Mutating a nanobody against a putative quinol monooxygenase

The target was a putative quinol monooxygenase from Phyllobacteriaceae.

Target sequence: MTSTVGWFIQAEIRSGKLDALKDLISEMCARSRDNEPGTIAYEWLISADGTTGHLHERYADSDAALTHLASFGENFAERFMPLVGALNMSVYGSPSEALSRELADMEPVYFEKVDGFAR

Starting nanobody, numbered sequentially along the chain: QVQLVESGGGSAQPGGSLRLSCAVSGSTFRIIAVGWFRQAPGKQRELVARISVRILYLNYADSVKGRFTISRDNGWNTVYLQSNSLKPEDSAVYYCNVLDNRGSDSEGVDYWGQGTQVTVSS

The predicted pose of the binder on its target:
Amino acid sequence: MTSTVGWFIQAEIRSGKLDALKDLISEMCARSRDNEPGTIAYEWLISADGTTGHLHERYADSDAALTHLASFGENFAERFMPLVGALNMSVYGSPSEALSRELADMEPVYFEKVDGFAR
Amino acid sequence: QVQLVESGGGSAQPGGSLRLSCAVSGSTFRIIAVGWFRQAPGKQRELVARISVRILYLNYADSVKGRFTISRDNGWNTVYLQSNSLKPEDSAVYYCNVLDNRGSDSEGVDYWGQGTQVTVSS
């Protein structure tokens, strides 16, 4: 069985930044879809009032997650961070120590997998 | 192998400012985070400000938010801490820190500078 990992991020969307964020989301989704076979789910959702974003991510393993994080840092982080305020993160599964260290500063809440499936 | 040299410490009046610098030299493999910690006498070393290099996430201690700003040059050769609106409780030895994810060892390695004293008069 693979050691899949995933996470949920809730993001405040800064006032006036929603359209810019949507444009960046399209770019981020396309890059991961086209270049990251180990990123198995990458879904952005926006609240009805446009103030909150939800991001659900799932990775085949911790190395796939690290590959995604490297691409995010290189291509998107400087454009992304000014569009959002507070970020809250929940991490799912059994991340490797290397992945956990990369995520530590976000102070994620960790959840172990009990059961479930995805098609 | 990694050397961290802090500078810019000294004395300040309450409400004053100091700019700390940390020169990073030697070879790193994969820097995960860079930042500043501080330790006052009789207290544990605490985080002041840190940058997660991969995602550029900025983490500040609540006690310094809005007053301190961490920054760096493009090559990550120098890390800065602009410390404004200083208070006596900011008095401490400030340490530069680099967390590096060494090669075949997945366990990260912390590198620390020697520290620079910041003293804010009461």

All structures here were predicted, and each binding outcome was computed from them rather than measured.

Step 1 was R54I in the binder's CDR2. R54 had rested against target L69, A70 and E102, with a salt bridge to E102 and a backbone hydrogen bond to G73. The prediction for R54I against the target: unfavorable. The mutant could not be placed reliably on the target. Isoleucine is hydrophobic and short, so the loss probably reflected arginine's reach and its charge pairing with E102. The starting design remained the parent.

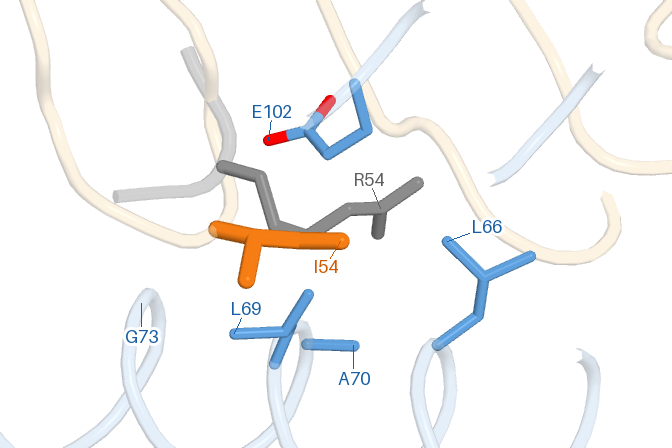
R54I beside target L69, A70, G73 and E102, with the old side chain gray, the new one orange and target residues blue. The close-ups each come from a single predicted structure, whose polar contacts are dashed; the text goes by what most predictions agree on, which may be fewer bonds.

Step 2 was N59V in CDR2, where the asparagine had only grazed target D105. With N59V in place, the binder was predicted to outbind the parent by a wide margin. V59 packed against target D105, while binder I55 lost its contact with target F72. A compact, branched side chain may have fitted this edge better or steadied its own backbone, though the contact changes were modest for so large a gain. This became the parent.

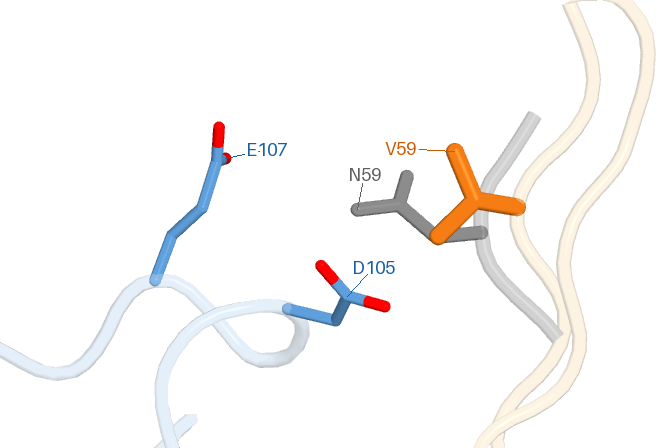
N59V with target D105 and E107.

Step 3 was D105F in CDR3. The binder's own D105 had brushed target E97. The model suggested that D105F hindered recognition of the target. F105 found no lasting partner, so the ring may have been left in solvent, where aspartate is better suited. The mutation was dropped.

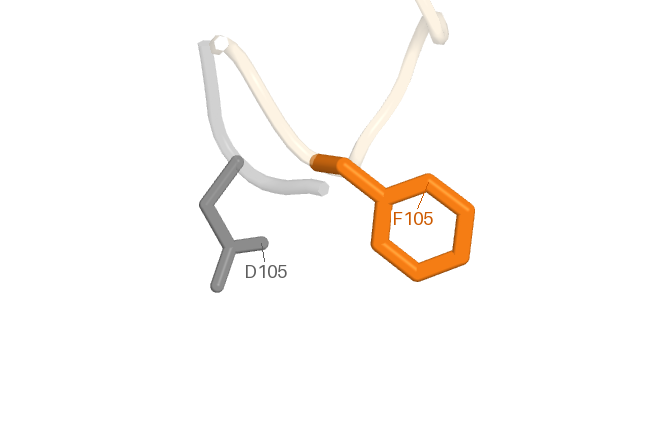
Binder D105F, with no target residue near enough to draw.

Step 4 combined R50K and R54A in CDR2 with S106H and G108I in CDR3. R50 had formed a salt bridge with target D105, and R54 had engaged target L69, A70, G73 and E102. S106 had made a backbone hydrogen bond to target R101, which G108 skimmed. Computed verdict: a large loss. No dependable binding pose emerged. Removing the R54 side chain was a plausible cause, but the effects could not be separated, and the parent stayed.

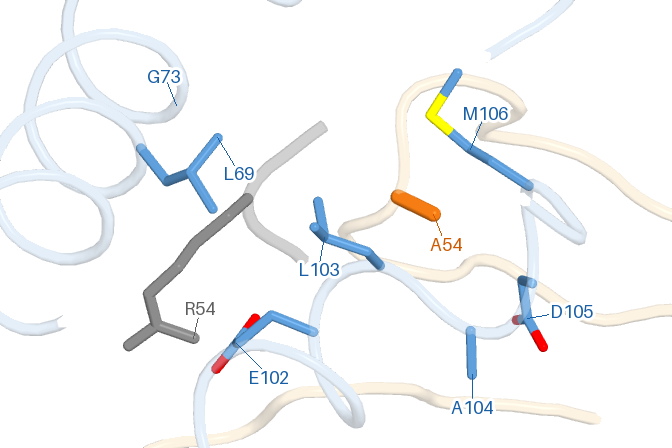
R54A laid onto the earlier design's pose, near target L69, G73, E102, D105 and M106.

Step 5 was I55P in CDR2. I55 had lain against target M81 and M106. I55P versus the parent: predicted to be far weaker. The model gave no trustworthy placement. Proline restricts the backbone and reaches less far than isoleucine, so it probably both distorted the loop and gave up packing against the methionines. It was not kept.

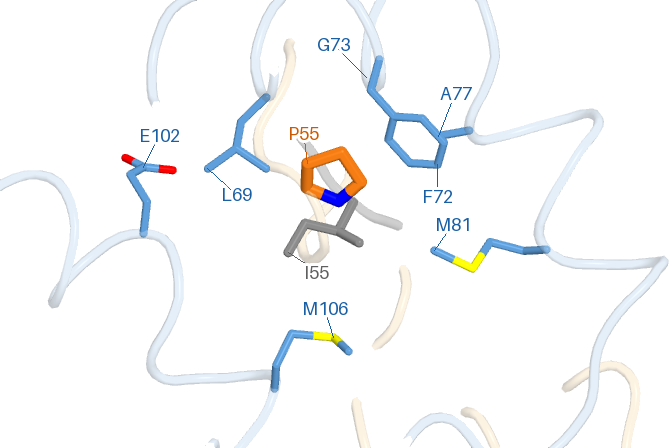
I55P among target L69, F72, M81 and M106.

Step 6 was L56F, at a CDR2 residue that had sat against target A77 and E78. With L56F, the modelled binder gripped the target worse. F56 kept those contacts and reached target M81, and binder I55 regained target F72. The added contacts did not explain the loss, although a rigid ring might have fitted this helical surface less comfortably than leucine. L56 stayed.

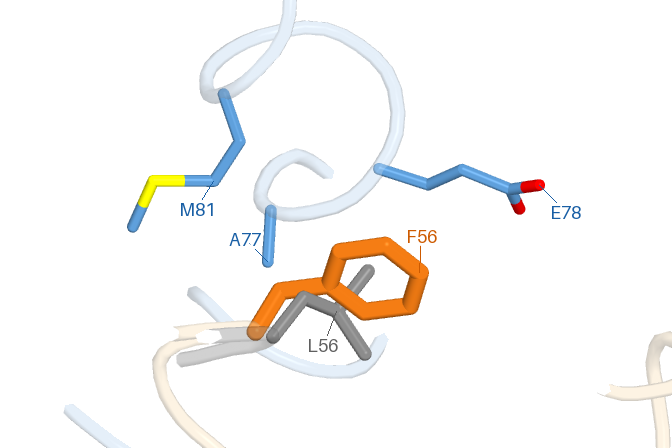
L56F with target A77, E78 and M81.

Step 7 paired I55L with S106G. I55 had touched target M81 and M106, and the S106 backbone had bonded to target R101. The prediction for this pair against the target: favorable. L55 packed against target F72 and M106, and G106 kept the bond to R101, which needs no side chain. Binder R54 now leaned on target G73 without the backbone hydrogen bond. Leucine's shape or glycine's flexibility could have helped, and both mutations were carried forward.

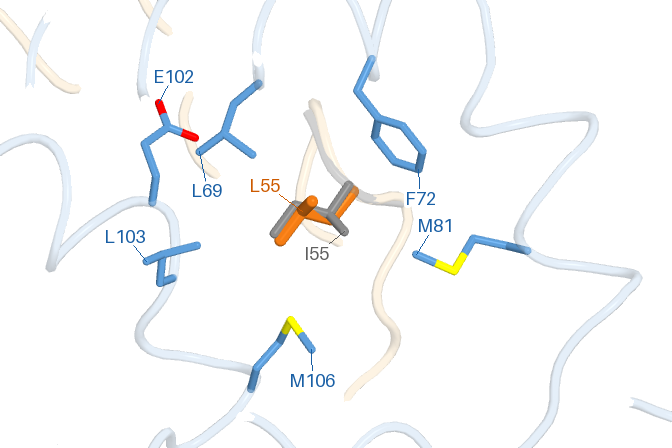
I55L among target L69, F72, M81 and M106.

Step 8 was L58E in CDR2, where the leucine had no persistent contact with the target. With L58E in place, the binder appeared in the model to match the parent. E58 made no lasting contact either, suggesting that this side chain pointed away from the interface. The parent was unchanged.

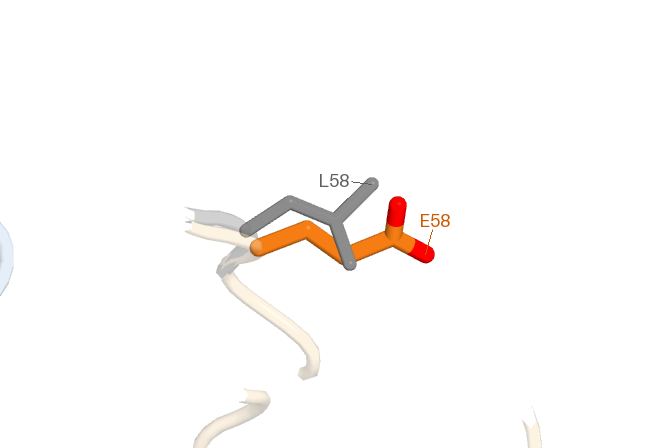
L58E, with no target residue close enough to show.

Step 9 was Y57H in CDR2. Y57 had packed against L87, on a target strand, and the target's helical D105 and M106. The model suggested that Y57H impaired recognition. H57 still touched D105 and M106 and added a hydrogen bond to the D105 backbone, but it no longer reached L87. The new bond apparently did not make up for the larger ring's hydrophobic packing. Y57 was retained.

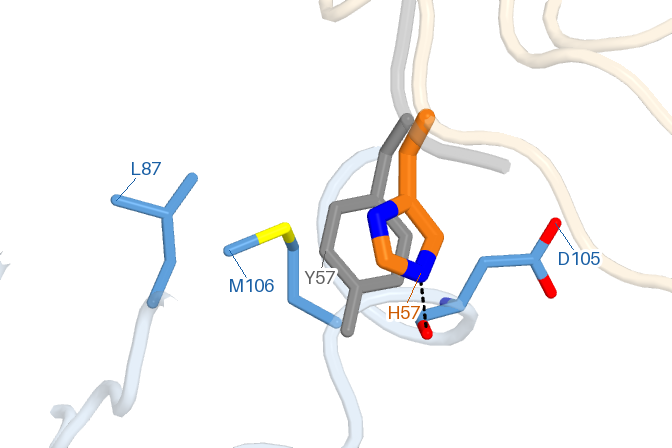
Y57H with target L87, D105 and M106.

Step 10 was A33V in CDR1, where the alanine had made only glancing contact with target D105. Computed verdict: neutral. V33 was just as marginal, so the extra bulk apparently neither filled a gap nor crowded the interface. The parent kept alanine.

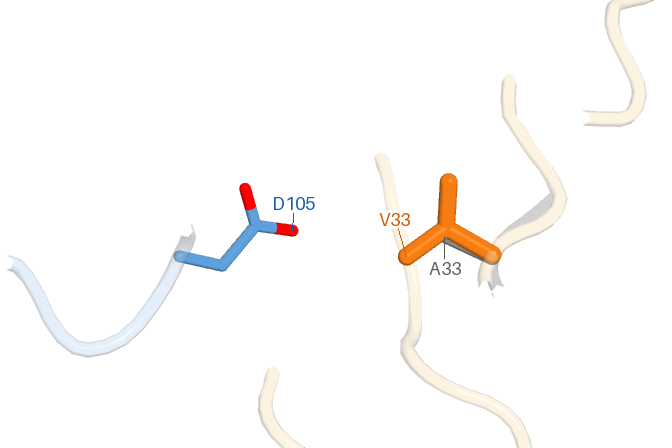
A33V beside target D105.

Step 11 paired L55W with Y57I. L55 had rested on target F72 and M106, and Y57 on target L87, D105 and M106. The pair versus the parent: predicted to be far weaker. W55 spread across target L69, F72, M89, L103 and M106 and bonded to the E102 backbone, while I57 lost L87. Binder S52 gained packing with target D105 and binder N101 a hydrogen bond to target E102, but R54 and V59 stopped packing against target G73 and D105, respectively. Tryptophan may have displaced the loop, or losing the tyrosine may have outweighed the new contacts. Neither was kept.

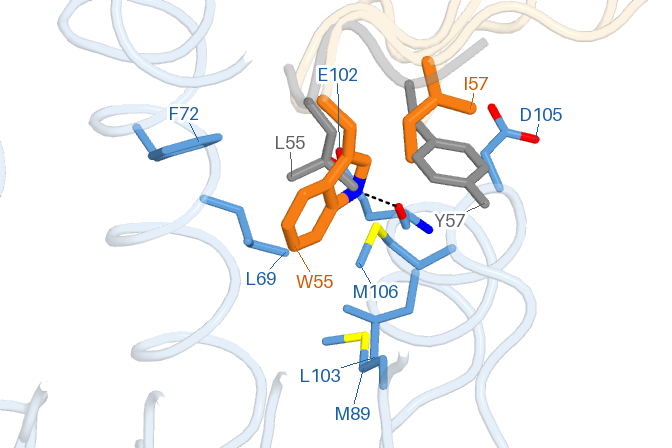
L55W and Y57I with target L69, F72, M89, E102, L103, D105 and M106.

Step 12 combined I32V in CDR1, L55I in CDR2, and D100E and G106E in CDR3. I32 had touched target R101 and E102, and L55 target F72 and M106. D100 had lacked a stable partner, and the G106 backbone had bonded to target R101. With these mutations, the modelled binder gripped the target better. V32 kept only E102 and I55 only M106, E100 stayed unengaged, and E106 preserved the backbone bond. Binder R54 recovered its hydrogen bond with target G73 in place of packing, and binder S104 formed backbone-to-backbone bonds with target E97 and A98. A better seated CDR3 seemed a likely reason, though no single mutation could be credited. The whole set entered the parent.

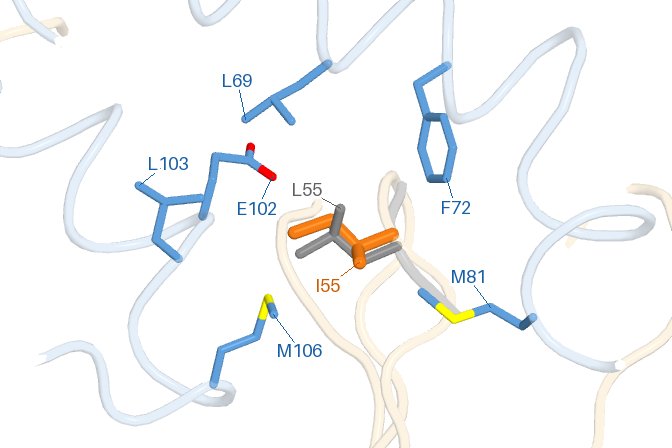
L55I among target L69, F72, M81 and M106.

Step 13 paired R54Q with N101F. R54 had held target L69, A70, G73 and E102. Binder N101, in CDR3, had packed against target A98 and hydrogen bonded to target R101 and E102. The prediction for this pair against the target: strongly unfavorable. Q54 merely lay against A70 and E102, and F101 against target E97, A98 and R101. Binder S104 gained a hydrogen bond to target D63, but E106 lost its bond to target R101, and binder E107 came near the similarly charged target E97. Trading a salt bridge and hydrogen bonds for packing probably suited this charged surface poorly. The parent stood.

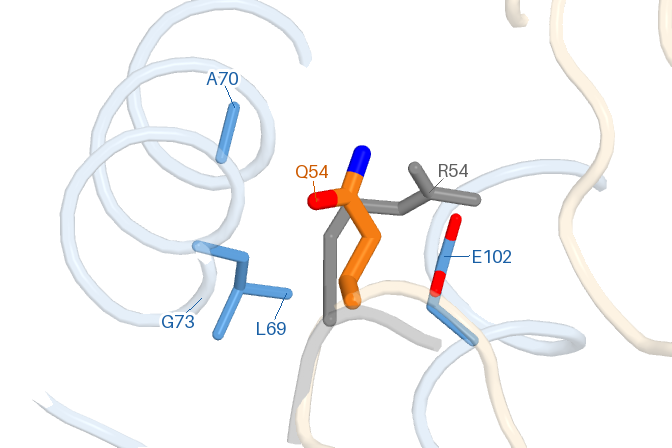
R54Q with target L69, A70, G73 and E102.

Step 14 changed CDR3 with N101R, S104V, D105T and E106Q. N101 had engaged target A98, R101 and E102, and the backbones of S104 and E106 had bonded to target E97 and A98 and to target R101, respectively. Binder D105 had brushed target S96 and E97. Computed verdict: a large loss. The complex was too uncertain to assign contacts. An arginine beside target R101 may have been repelled, or valine may have disturbed the backbone pairing. The set was discarded.

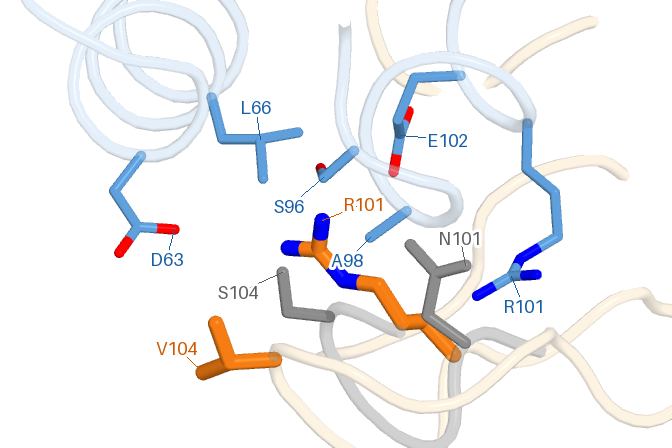
S104V and N101R laid onto the earlier design's pose, near target D63, A98, R101 and E102.

Step 15 was R54S, at the arginine that had packed against target L69, A70 and E102, paired with the E102 charge and bonded to G73. R54S versus the parent: predicted to be far weaker. S54 retained L69 and the G73 backbone bond, but lost A70 and offered E102 only a hydrogen bond. Binder R30 took up a salt bridge with E102, I55 touched target F72, and S104 bonded to target D63. These gains did not compensate, suggesting that position 54 itself needed length and positive charge. R54 stayed.

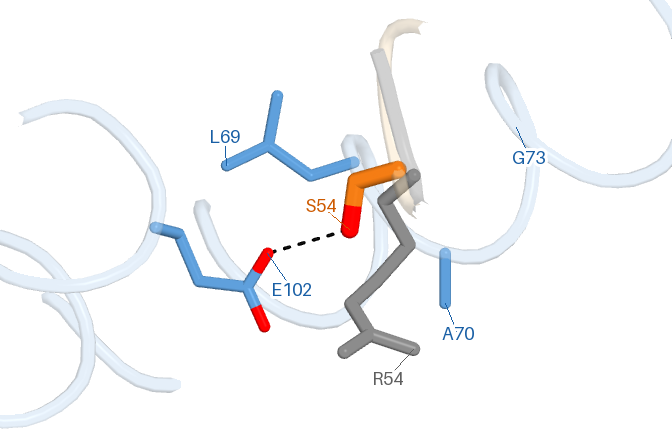
R54S with target L69, A70, G73 and E102.

Step 16 was R50K alone. R50 had formed a salt bridge with target D105. With R50K, the modelled binder held the target less well. K50 kept the salt bridge and also packed against D105, so the contacts gave no clear explanation. Arginine's flat guanidinium group may have met the carboxylate with better geometry than lysine's amine. R50 was retained.

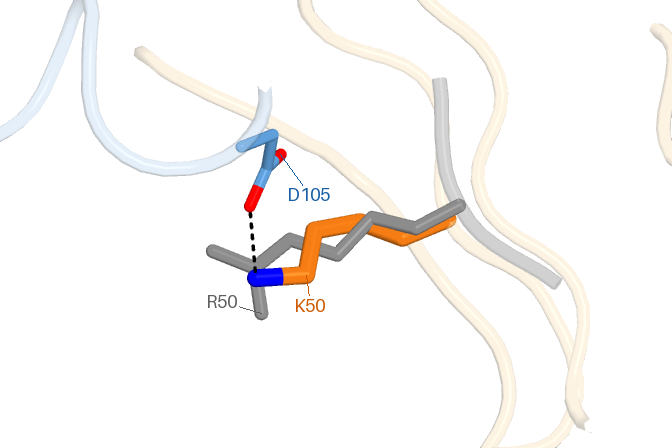
R50K beside target D105.

Step 17 combined R50I, L56Y, G103D and G108D. R50 had paired with target D105, and L56 had rested on target A77 and E78. In CDR3, the G103 backbone had bonded to target R101, which G108 only grazed. The prediction for this set against the target: strongly unfavorable. The binder settled into no convincing pose. Losing the salt bridge, enlarging position 56 and restricting the glycine positions could each have contributed. None was carried forward.

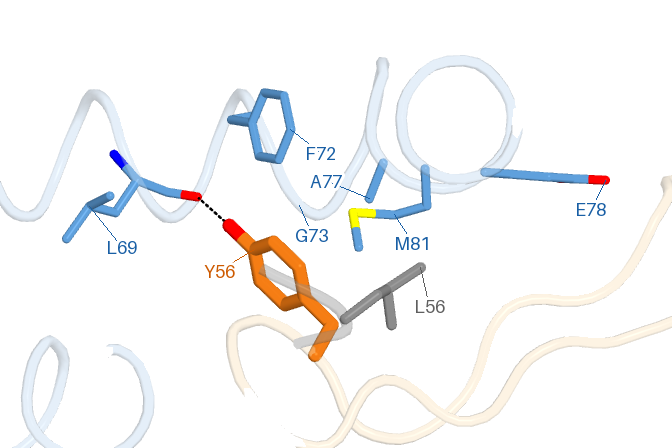
L56Y near target F72, A77, E78 and M81.

Step 18 was E107P in CDR3, where the binder's glutamate had lightly touched target E97 and R101. With E107P in place, the binder was predicted to match the parent. P107 made the same faint contacts, suggesting that the charge mattered little and the loop could accommodate proline here. The parent was kept.

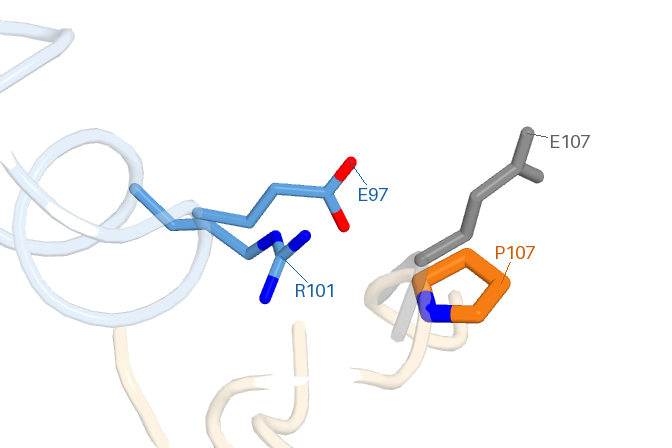
Binder E107P with target E97 and R101.

The best design came from step 12. It carried I32V, N59V, D100E and S106E relative to the start, with position 55 back at isoleucine. Its interface was modelled with confidence, and it was predicted to bind far better than the starting nanobody.

Final sequence: QVQLVESGGGSAQPGGSLRLSCAVSGSTFRIVAVGWFRQAPGKQRELVARISVRILYLVYADSVKGRFTISRDNGWNTVYLQSNSLKPEDSAVYYCNVLENRGSDEEGVDYWGQGTQVTVSS

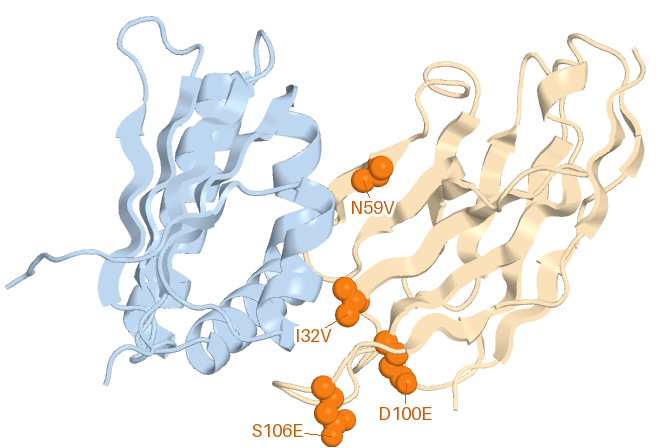
The whole final complex, with the target pale blue, the binder pale orange and side chains that differ from the start as orange spheres.

The predictions favored a binder that met the acidic residues of the target's helices with arginines: R54 at target E102 and R50 at target D105. Framework R72 also paired with target E78 but was never varied. Every replacement tried at 54 fared worse, and even lysine fell short at 50. Around these charges, CDR2 did best with well-sized hydrophobic residues: isoleucine or leucine at 55 against target M106, leucine at 56 against target A77 and E78, and tyrosine at 57 reaching target L87. Valine at 59, against target D105, gave the only gain traceable to a single mutation.

In CDR3, the predictions favored the small, polar N101 bonding to target R101 and E102, and a loop shape that let the backbones of binder 103, 104 and 106 bond along target E97, A98 and R101. Binder positions 33, 58 and 107 tolerated the mutations tried. The models disfavored proline at 55, histidine at 57 and phenylalanine at binder 56 or 105, along with combinations that put tryptophan at 55 or replaced N101 or G103. Extra contacts from a bulkier side chain were no guarantee of better predicted binding.